A tyrosine set among arginines on a helix marks this site on a bacterial VapC45 PIN like domain-containing protein. Beside it lies a largely nonpolar patch of strands. The binder is a helical minibinder of 94 residues.

Target: MSAASFTSTPRRQSYTFFVDRDLGRKIVPQALRDAGAQVEIHDDHFPQGALDAEWLPEVGRRGWVLVTKDREIRYRAAEREALLNAGVRAFVLRTRGLSGPDNAQILVRALPRMVRFCIGNPPPFIAAVLPSGGVTMLFRESRRRRRRRRAPRS

Starting binder: MTELEKRIKKLVIKMLEEFEEKYKDELYNEITDESLEDLFEIKNDLFEEIEDEEERYKAMEFADDVILDVLDKHPHVTIKEFVEKVLEEAEKRL

This is the structural model for those sequences.
Amino acid sequence: MSAASFTSTPRRQSYTFFVDRDLGRKIVPQALRDAGAQVEIHDDHFPQGALDAEWLPEVGRRGWVLVTKDREIRYRAAEREALLNAGVRAFVLRTRGLSGPDNAQILVRALPRMVRFCIGNPPPFIAAVLPSGGVTMLFRESRRRRRRRRAPRS
Amino acid sequence: MTELEKRIKKLVIKMLEEFEEKYKDELYNEITDESLEDLFEIKNDLFEEIEDEEERYKAMEFADDVILDVLDKHPHVTIKEFVEKVLEEAEKRL
Repeated sequence: MSAASFTSTPRRQSYTFFVDRDLGRKIVPQALRDAGAQVEIHDDHFPQGALDAEWLPEVGRRGWVLVTKDREIRYRAAEREALLNAGVRAFVLRTRGLSGPDNAQILVRALPRMVRFCIGNPPPFIAAVLPSGGVTMLFRESRRRRRRRRAPRS
Repeated sequence: MTELEKRIKKLVIKMLEEFEEKYKDELYNEITDESLEDLFEIKNDLFEEIEDEEERYKAMEFADDVILDVLDKHPHVTIKEFVEKVLEEAEKRL
């Protein structure tokens, strides 16, 4: 007879956000921390010359959530696949020409939504963060097993 | 307009037609996270056929920028209204 553990532990919905180099080392990370987020930054963990193939798998293993402005991970297949294969959740900030403080403000506004999005969506994915603070899905792990592909009726 | 822009216009129209067909019984319902994800999946499948990587990059970026800008301004519209706004915005930028 096995005794099931009955200890009820409060569920912790705490995610560590990994802020990519293109969002800077100071303003965005500090604003997110001030809003209560756990934040790591690229340059504290990896050499500035590190390739995506070198640091993405480690971010995935640590369960860190990538926050970036990098459009390449959405549109270049090799970079997108590297992120998805590493098992990473990524939020791509969709702003153009905004200052560091403006980008930080948008990400802080989006923070509760990003957390909720992570709870509802297992890795990997790529989602957009909009200037309003809205969050929407762009890509999921199903790239090679596209759910929408159907053979013609014969 | 350039050849790439002409191709982008055709692909946007086709994307929106496929989206409307998928949601033909729900056109007057509000867009949802689920319908938006379906729209992006349709876009990704169609635009993936562009063989040149740089042209594909530009086309996908254009389509995403239009869709997301419309969503950011009009998050609570019907699917029909959303399709109309996306087409109008795409044509304006092309």

Every structure here, and every gain, loss or tie, is a computed estimate rather than a measurement. Each design makes replacements in the running best, initially the starting binder.

## Design 1

Q: Binder Glu37 touches target Met137 and pairs with Arg140, Phe40 rests against target Leu138, and Tyr57 meets target Glu72, Tyr75 and Arg76. How do Glu37Gln, Phe40Tyr and Tyr57Glu look for binding?

A: Poor; predicted binding deteriorates sharply. Gln37 trades the salt bridge for a hydrogen bond, Tyr40 keeps Leu138, and Glu57 retains only Tyr75. The binder shifts, losing bridges to target Arg74 and Arg76. Losing the ring at 57 may contribute.

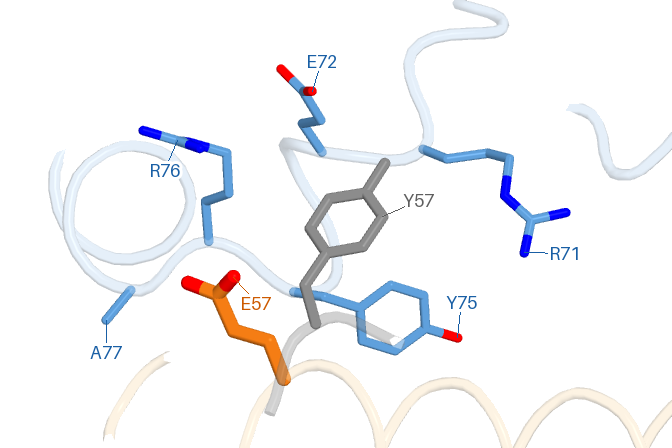
Tyr57Glu near target Glu72, Tyr75 and Arg76, with the old side chain gray, the new orange and target residues blue. Throughout, dashed lines are the polar contacts of just the one model drawn; the discussion ignores those that don't recur across predictions.

## Design 2

Q: Binder Leu68 nestles among target Arg94, Ala128, Leu130 and Leu138. I need a binder at least as good as the running best. Does Leu68Met clear that bar?

A: No, it is predicted to fall far short. Methionine reaches the same residues, but the binder moves and its Leu71 and Asp72 lose contacts. The patch probably suits branched leucine better than a longer, flexible chain.

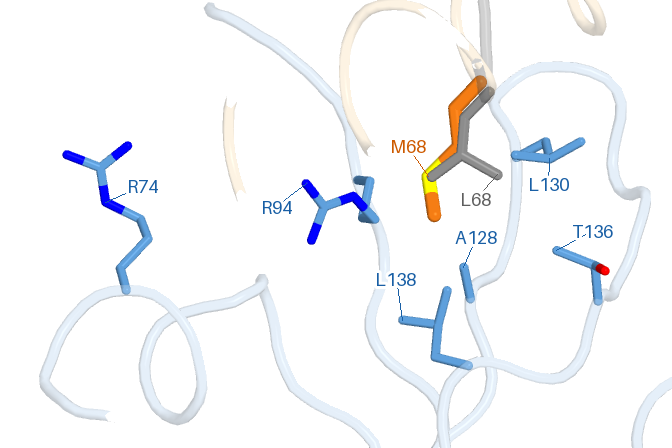
Leu68Met among target Arg94, Ala128, Leu130 and Leu138.

## Design 3

Q: Binder Lys22 has no lasting partner, Glu54 pairs with target Arg76, and Glu61 meets target Arg71 and Tyr75. Would Lys22Glu, Glu54Gln and Glu61Asp be a step backward?

A: No, the prediction is more like standing still, and the running best stays. In a shifted pose, Gln54 loses its bridge, while Glu22 pairs with target Arg147 and Asp61 with Arg71 and Arg94. Gains and losses may cancel.

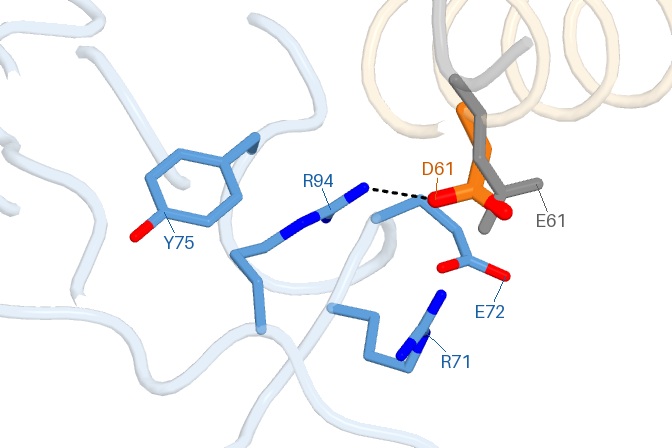
Glu61Asp near target Arg71, Tyr75 and Arg94.

## Design 4

Q: Binder Phe19, Glu41 and Asp45 have no regular hold on the target. Are Phe19Trp, Glu41Asp and Asp45Glu together neutral for binding?

A: No, they are predicted to be beneficial, and all are carried forward. Trp19 and Glu45 make no lasting contact, but binder Asp41 and Asp38 now pair with target Arg143, and Asp69 with Arg94. Better charge pairing may help, though no replacement can be credited alone.

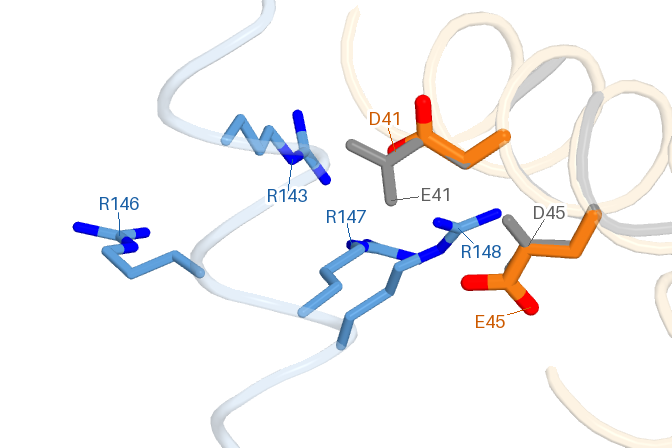
Glu41Asp and Asp45Glu near target Arg143, Arg146, Arg147 and Arg148.

## Design 5

Q: Binder Asp38 pairs with target Arg143, Met60 leans on target Tyr75, and Asp65 bridges target Arg71, Arg94 and Arg96. Are Asp38Glu, Met60Val and Asp65Gln worth it?

A: Probably not; binding is predicted to fall steeply. The binder docks differently: Glu38 is unpaired, Val60 grazes target Leu138 and Phe139, and Gln65 brushes Arg74 and Arg94. Removing a charge from an arginine cluster is a plausible cause.

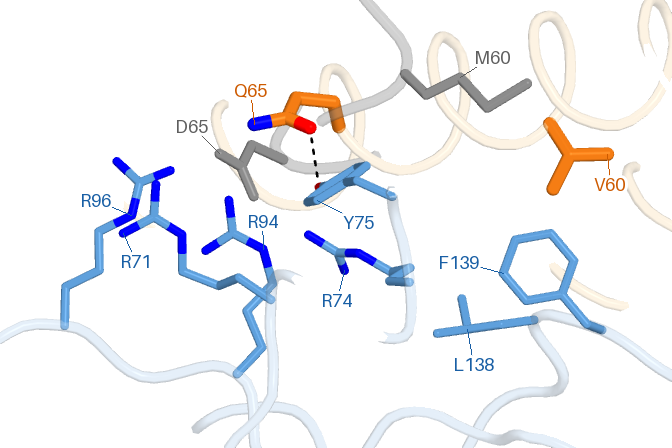
Asp65Gln and Met60Val near target Arg71, Tyr75, Arg94 and Arg96.

## Design 6

Q: Binder Lys22 now sits near target Arg147, another positive charge. How does Lys22Leu look for binding?

A: Unremarkable, with predicted binding about unchanged, so it is not kept. Leucine skims target Pro152, and binder Glu18 pairs with Arg148. The repulsion apparently costs little.

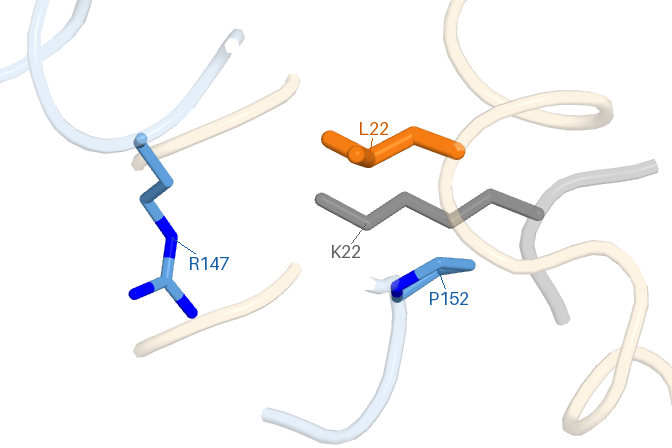
Lys22Leu near target Arg147 and Pro152.

## Design 7

Q: Binder Asn44 lightly brushes target Leu138 and Phe139. Does Asn44Val at least match the running best?

A: No, it falls short in the prediction. Valine meets target Arg144, and binder Asp69 loses its bridge to Arg94. Valine cannot make asparagine's side-chain hydrogen bonds and is poorly suited to helices, but the contacts leave the cause unclear.

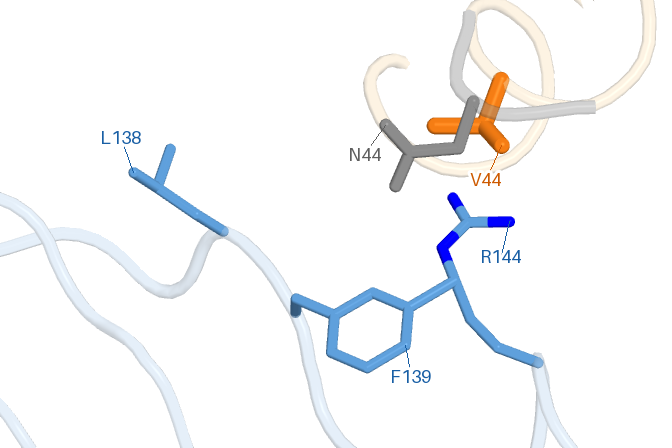
Asn44Val near target Leu138, Phe139 and Arg144.

## Design 8

Q: Binder Asp41 pairs with target Arg143, Leu71 lies against target Leu130 and Thr136, and His74, in a loop, has no lasting partner. Would Asp41Glu, Leu71Tyr and His74Phe be a step backward?

A: Yes, predicted binding worsens greatly. The binder shifts, Glu41 turns to target Arg140, Tyr71 keeps only Leu130, and Phe74 stays unengaged. Tyrosine may be too bulky here, though it is not tested alone.

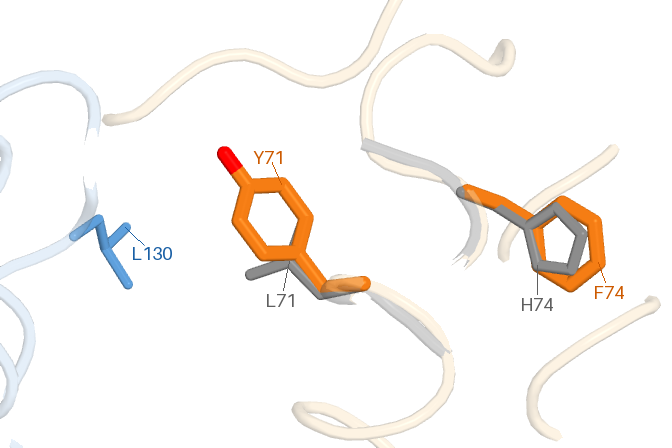
Leu71Tyr and His74Phe with target Leu130, the old binder laid onto the new pose.

## Design 9

Q: Binder Leu36 grazes target Thr136, Glu37 meets target Met137, Arg140 and Arg143, and Glu61 meets target Arg71 and Tyr75. Are Leu36Tyr, Glu37Asn and Glu61Leu neutral for binding?

A: No, they are predicted to be highly detrimental. Tyr36 settles against Thr136, but Asn37 keeps only Met137 and Leu61 only Tyr75. Binder Asp38 and Asp41 take over Arg140, yet removing acids from so positive a surface is probably costly.

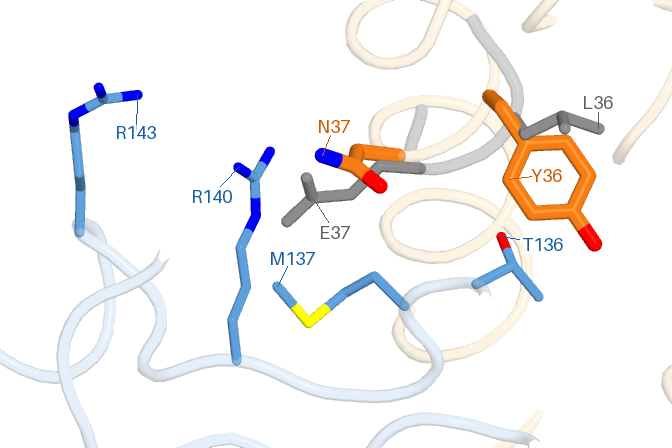
Glu37Asn and Leu36Tyr near target Thr136, Met137, Arg140 and Arg143.

## Design 10

Q: Binder Lys43 makes no consistent contact with the target. Is Lys43Leu worth it?

A: Probably, yes. A gain in binding is predicted, and this becomes the running best. Leucine only grazes target Arg74, while binder Tyr57 loses Arg76 and Asp69 loses Arg94, so contacts do not explain the gain. Shedding positive charge near arginines may help.

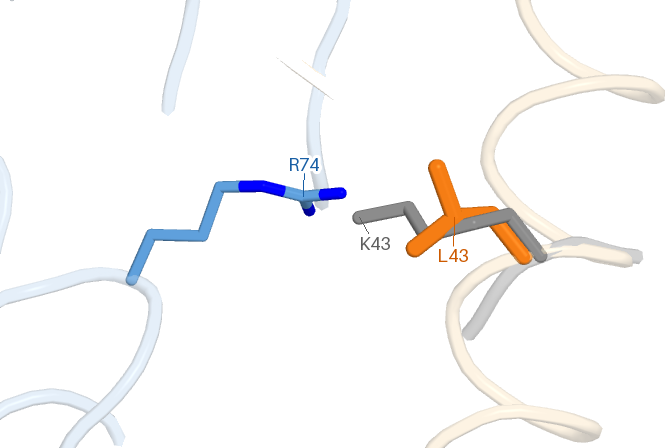
Lys43Leu beside target Arg74.

## Design 11

Q: Binder Phe40 rests against target Leu138, Leu43 grazes target Arg74, and Met60 leans on target Tyr75. How do Phe40Tyr, Leu43Met and Met60Val look for binding?

A: Poor; modelled binding deteriorates badly. Tyr40 adds target Phe139, Met43 loses touch, and Val60 still meets Tyr75. The binder slides, breaking the links from its Asn44 to Arg74 and Glu48 to Arg80. Tyr40 and Val60 each appear in an earlier large loss, making both suspects.

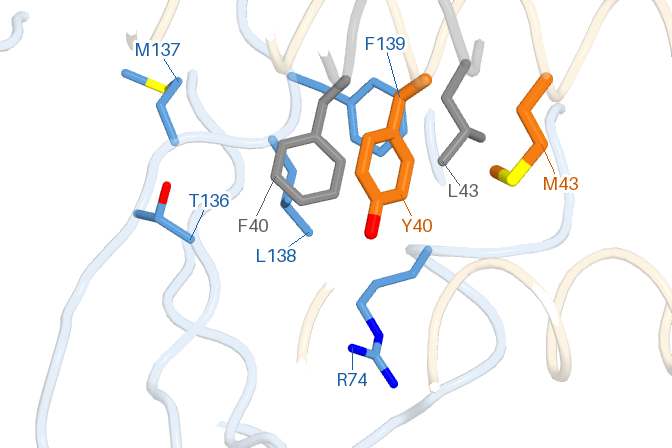
Phe40Tyr and Leu43Met near target Arg74, Leu138 and Phe139.

## Design 12

Q: Binder Tyr57 meets target Glu72 and Tyr75, Met60 also meets Tyr75, and Asp72 touches target Leu130 and Pro131 while hydrogen-bonding to Ser132. Do Tyr57Asn, Met60Phe and Asp72Tyr at least match the running best?

A: No, the design is predicted to fall short. Asn57 keeps only Tyr75, Phe60 adds target Arg74, and Tyr72 lies against Pro131 and Ser132 without hydrogen bonds. The added contact probably cannot repay these losses.

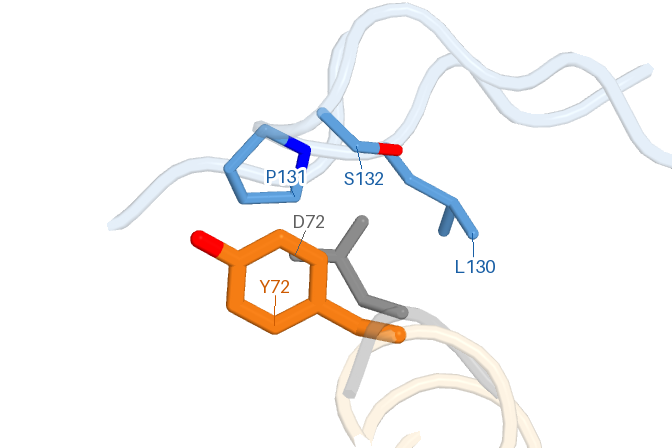
Asp72Tyr near target Leu130, Pro131 and Ser132.

## Design 13

Q: Binder Lys22 is near target Arg143, Tyr57 meets target Glu72 and Tyr75, and Asp64 bridges target Arg74 and Arg94 while hydrogen-bonding to Tyr75. Would Lys22Pro, Tyr57Leu and Asp64Asn be a step backward?

A: Yes, predicted binding worsens drastically. The binder cannot be placed reliably, so its new contacts are unknown. Proline may disrupt the first helix, leucine removes a ring, and asparagine removes a central charge; any could be responsible.

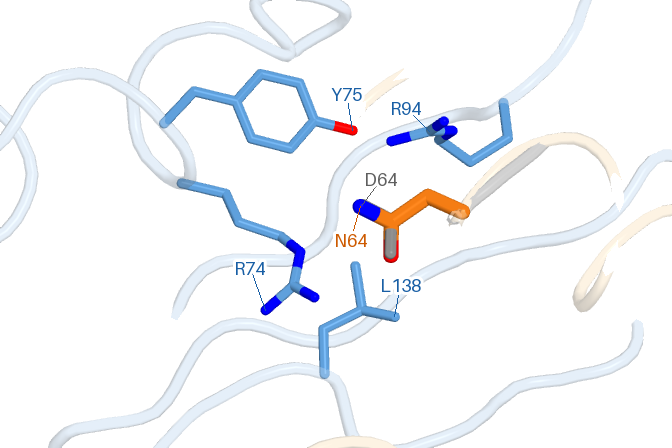
Asp64Asn near target Arg74, Tyr75 and Arg94, the variant laid onto the earlier design's pose.

## Design 14

Q: Binder Tyr57 lies against target Tyr75 and Glu72, hydrogen-bonding to the latter. Is Tyr57Phe neutral for binding?

A: Yes, neutral by prediction, and the running best stays. Phenylalanine loses the hydrogen bond but touches Glu72, Tyr75 and Arg76. The hydroxyl seems dispensable, and the ring may be what matters.

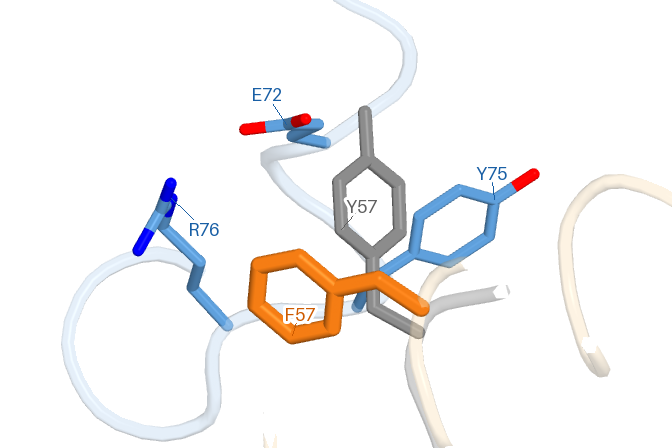
Tyr57Phe against target Glu72, Tyr75 and Arg76.

## Design 15

Q: Binder Leu36 grazes target Thr136, Asp38 pairs with target Arg143, and Phe40 rests against target Leu138. Are Leu36Val, Asp38Ala and Phe40Arg worth it?

A: Not for binding; little change is expected, and they are not kept. Val36 still grazes Thr136, and Ala38 loses the bridge. Arg40 keeps Leu138 and hydrogen-bonds to the backbone of target Met137, which may offset the loss.

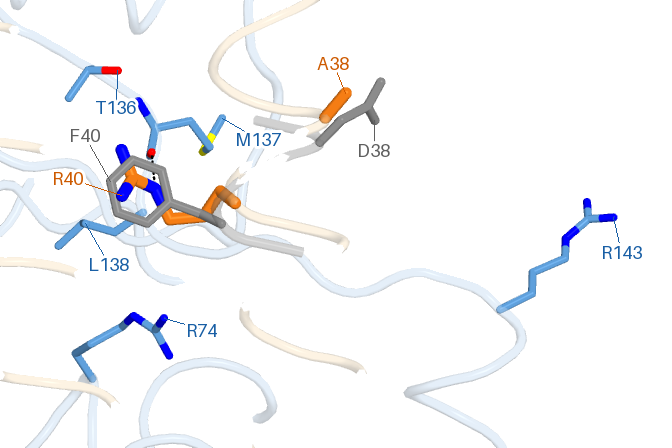
Phe40Arg and Asp38Ala near target Met137, Leu138 and Arg143.

## What the target wants

The overall best is design 10, carrying Phe19Trp, Glu41Asp, Lys43Leu and Asp45Glu. It is predicted to bind far better than the start, with a confidently modelled interface.

Final binder: MTELEKRIKKLVIKMLEEWEEKYKDELYNEITDESLEDLFDILNELFEEIEDEEERYKAMEFADDVILDVLDKHPHVTIKEFVEKVLEEAEKRL

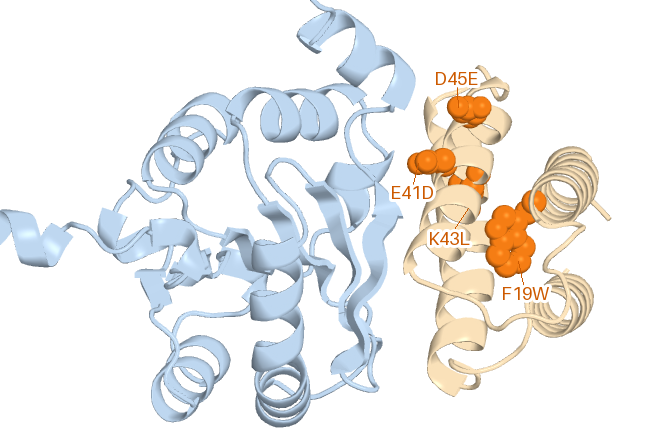
The final complex, with the target pale blue, the binder pale orange and side chains that differ from the start as orange spheres.

The predictions favor keeping the binder's third helix intact. Acids at 61, 64 and 65 face target Arg71, Arg74, Arg94 and Arg96, while an aromatic ring at 57 and Met60 lie against target Tyr75. Leu68 and Leu71 cover the patch around target Leu130, and Asp72 hydrogen-bonds to Ser132. On the second helix, the predictions favor an acid at 37, a side chain reaching target Leu138 from 40, asparagine over valine at 44, and leucine over lysine at 43.

Outlying positions such as 22 and 38 seem more forgiving. The predictions argue against methionine at 68 and, less firmly because these replacements come in groups, against neutralizing the central acids, losing the ring at 57, or placing valine at 60 or tyrosine at 40 or 71.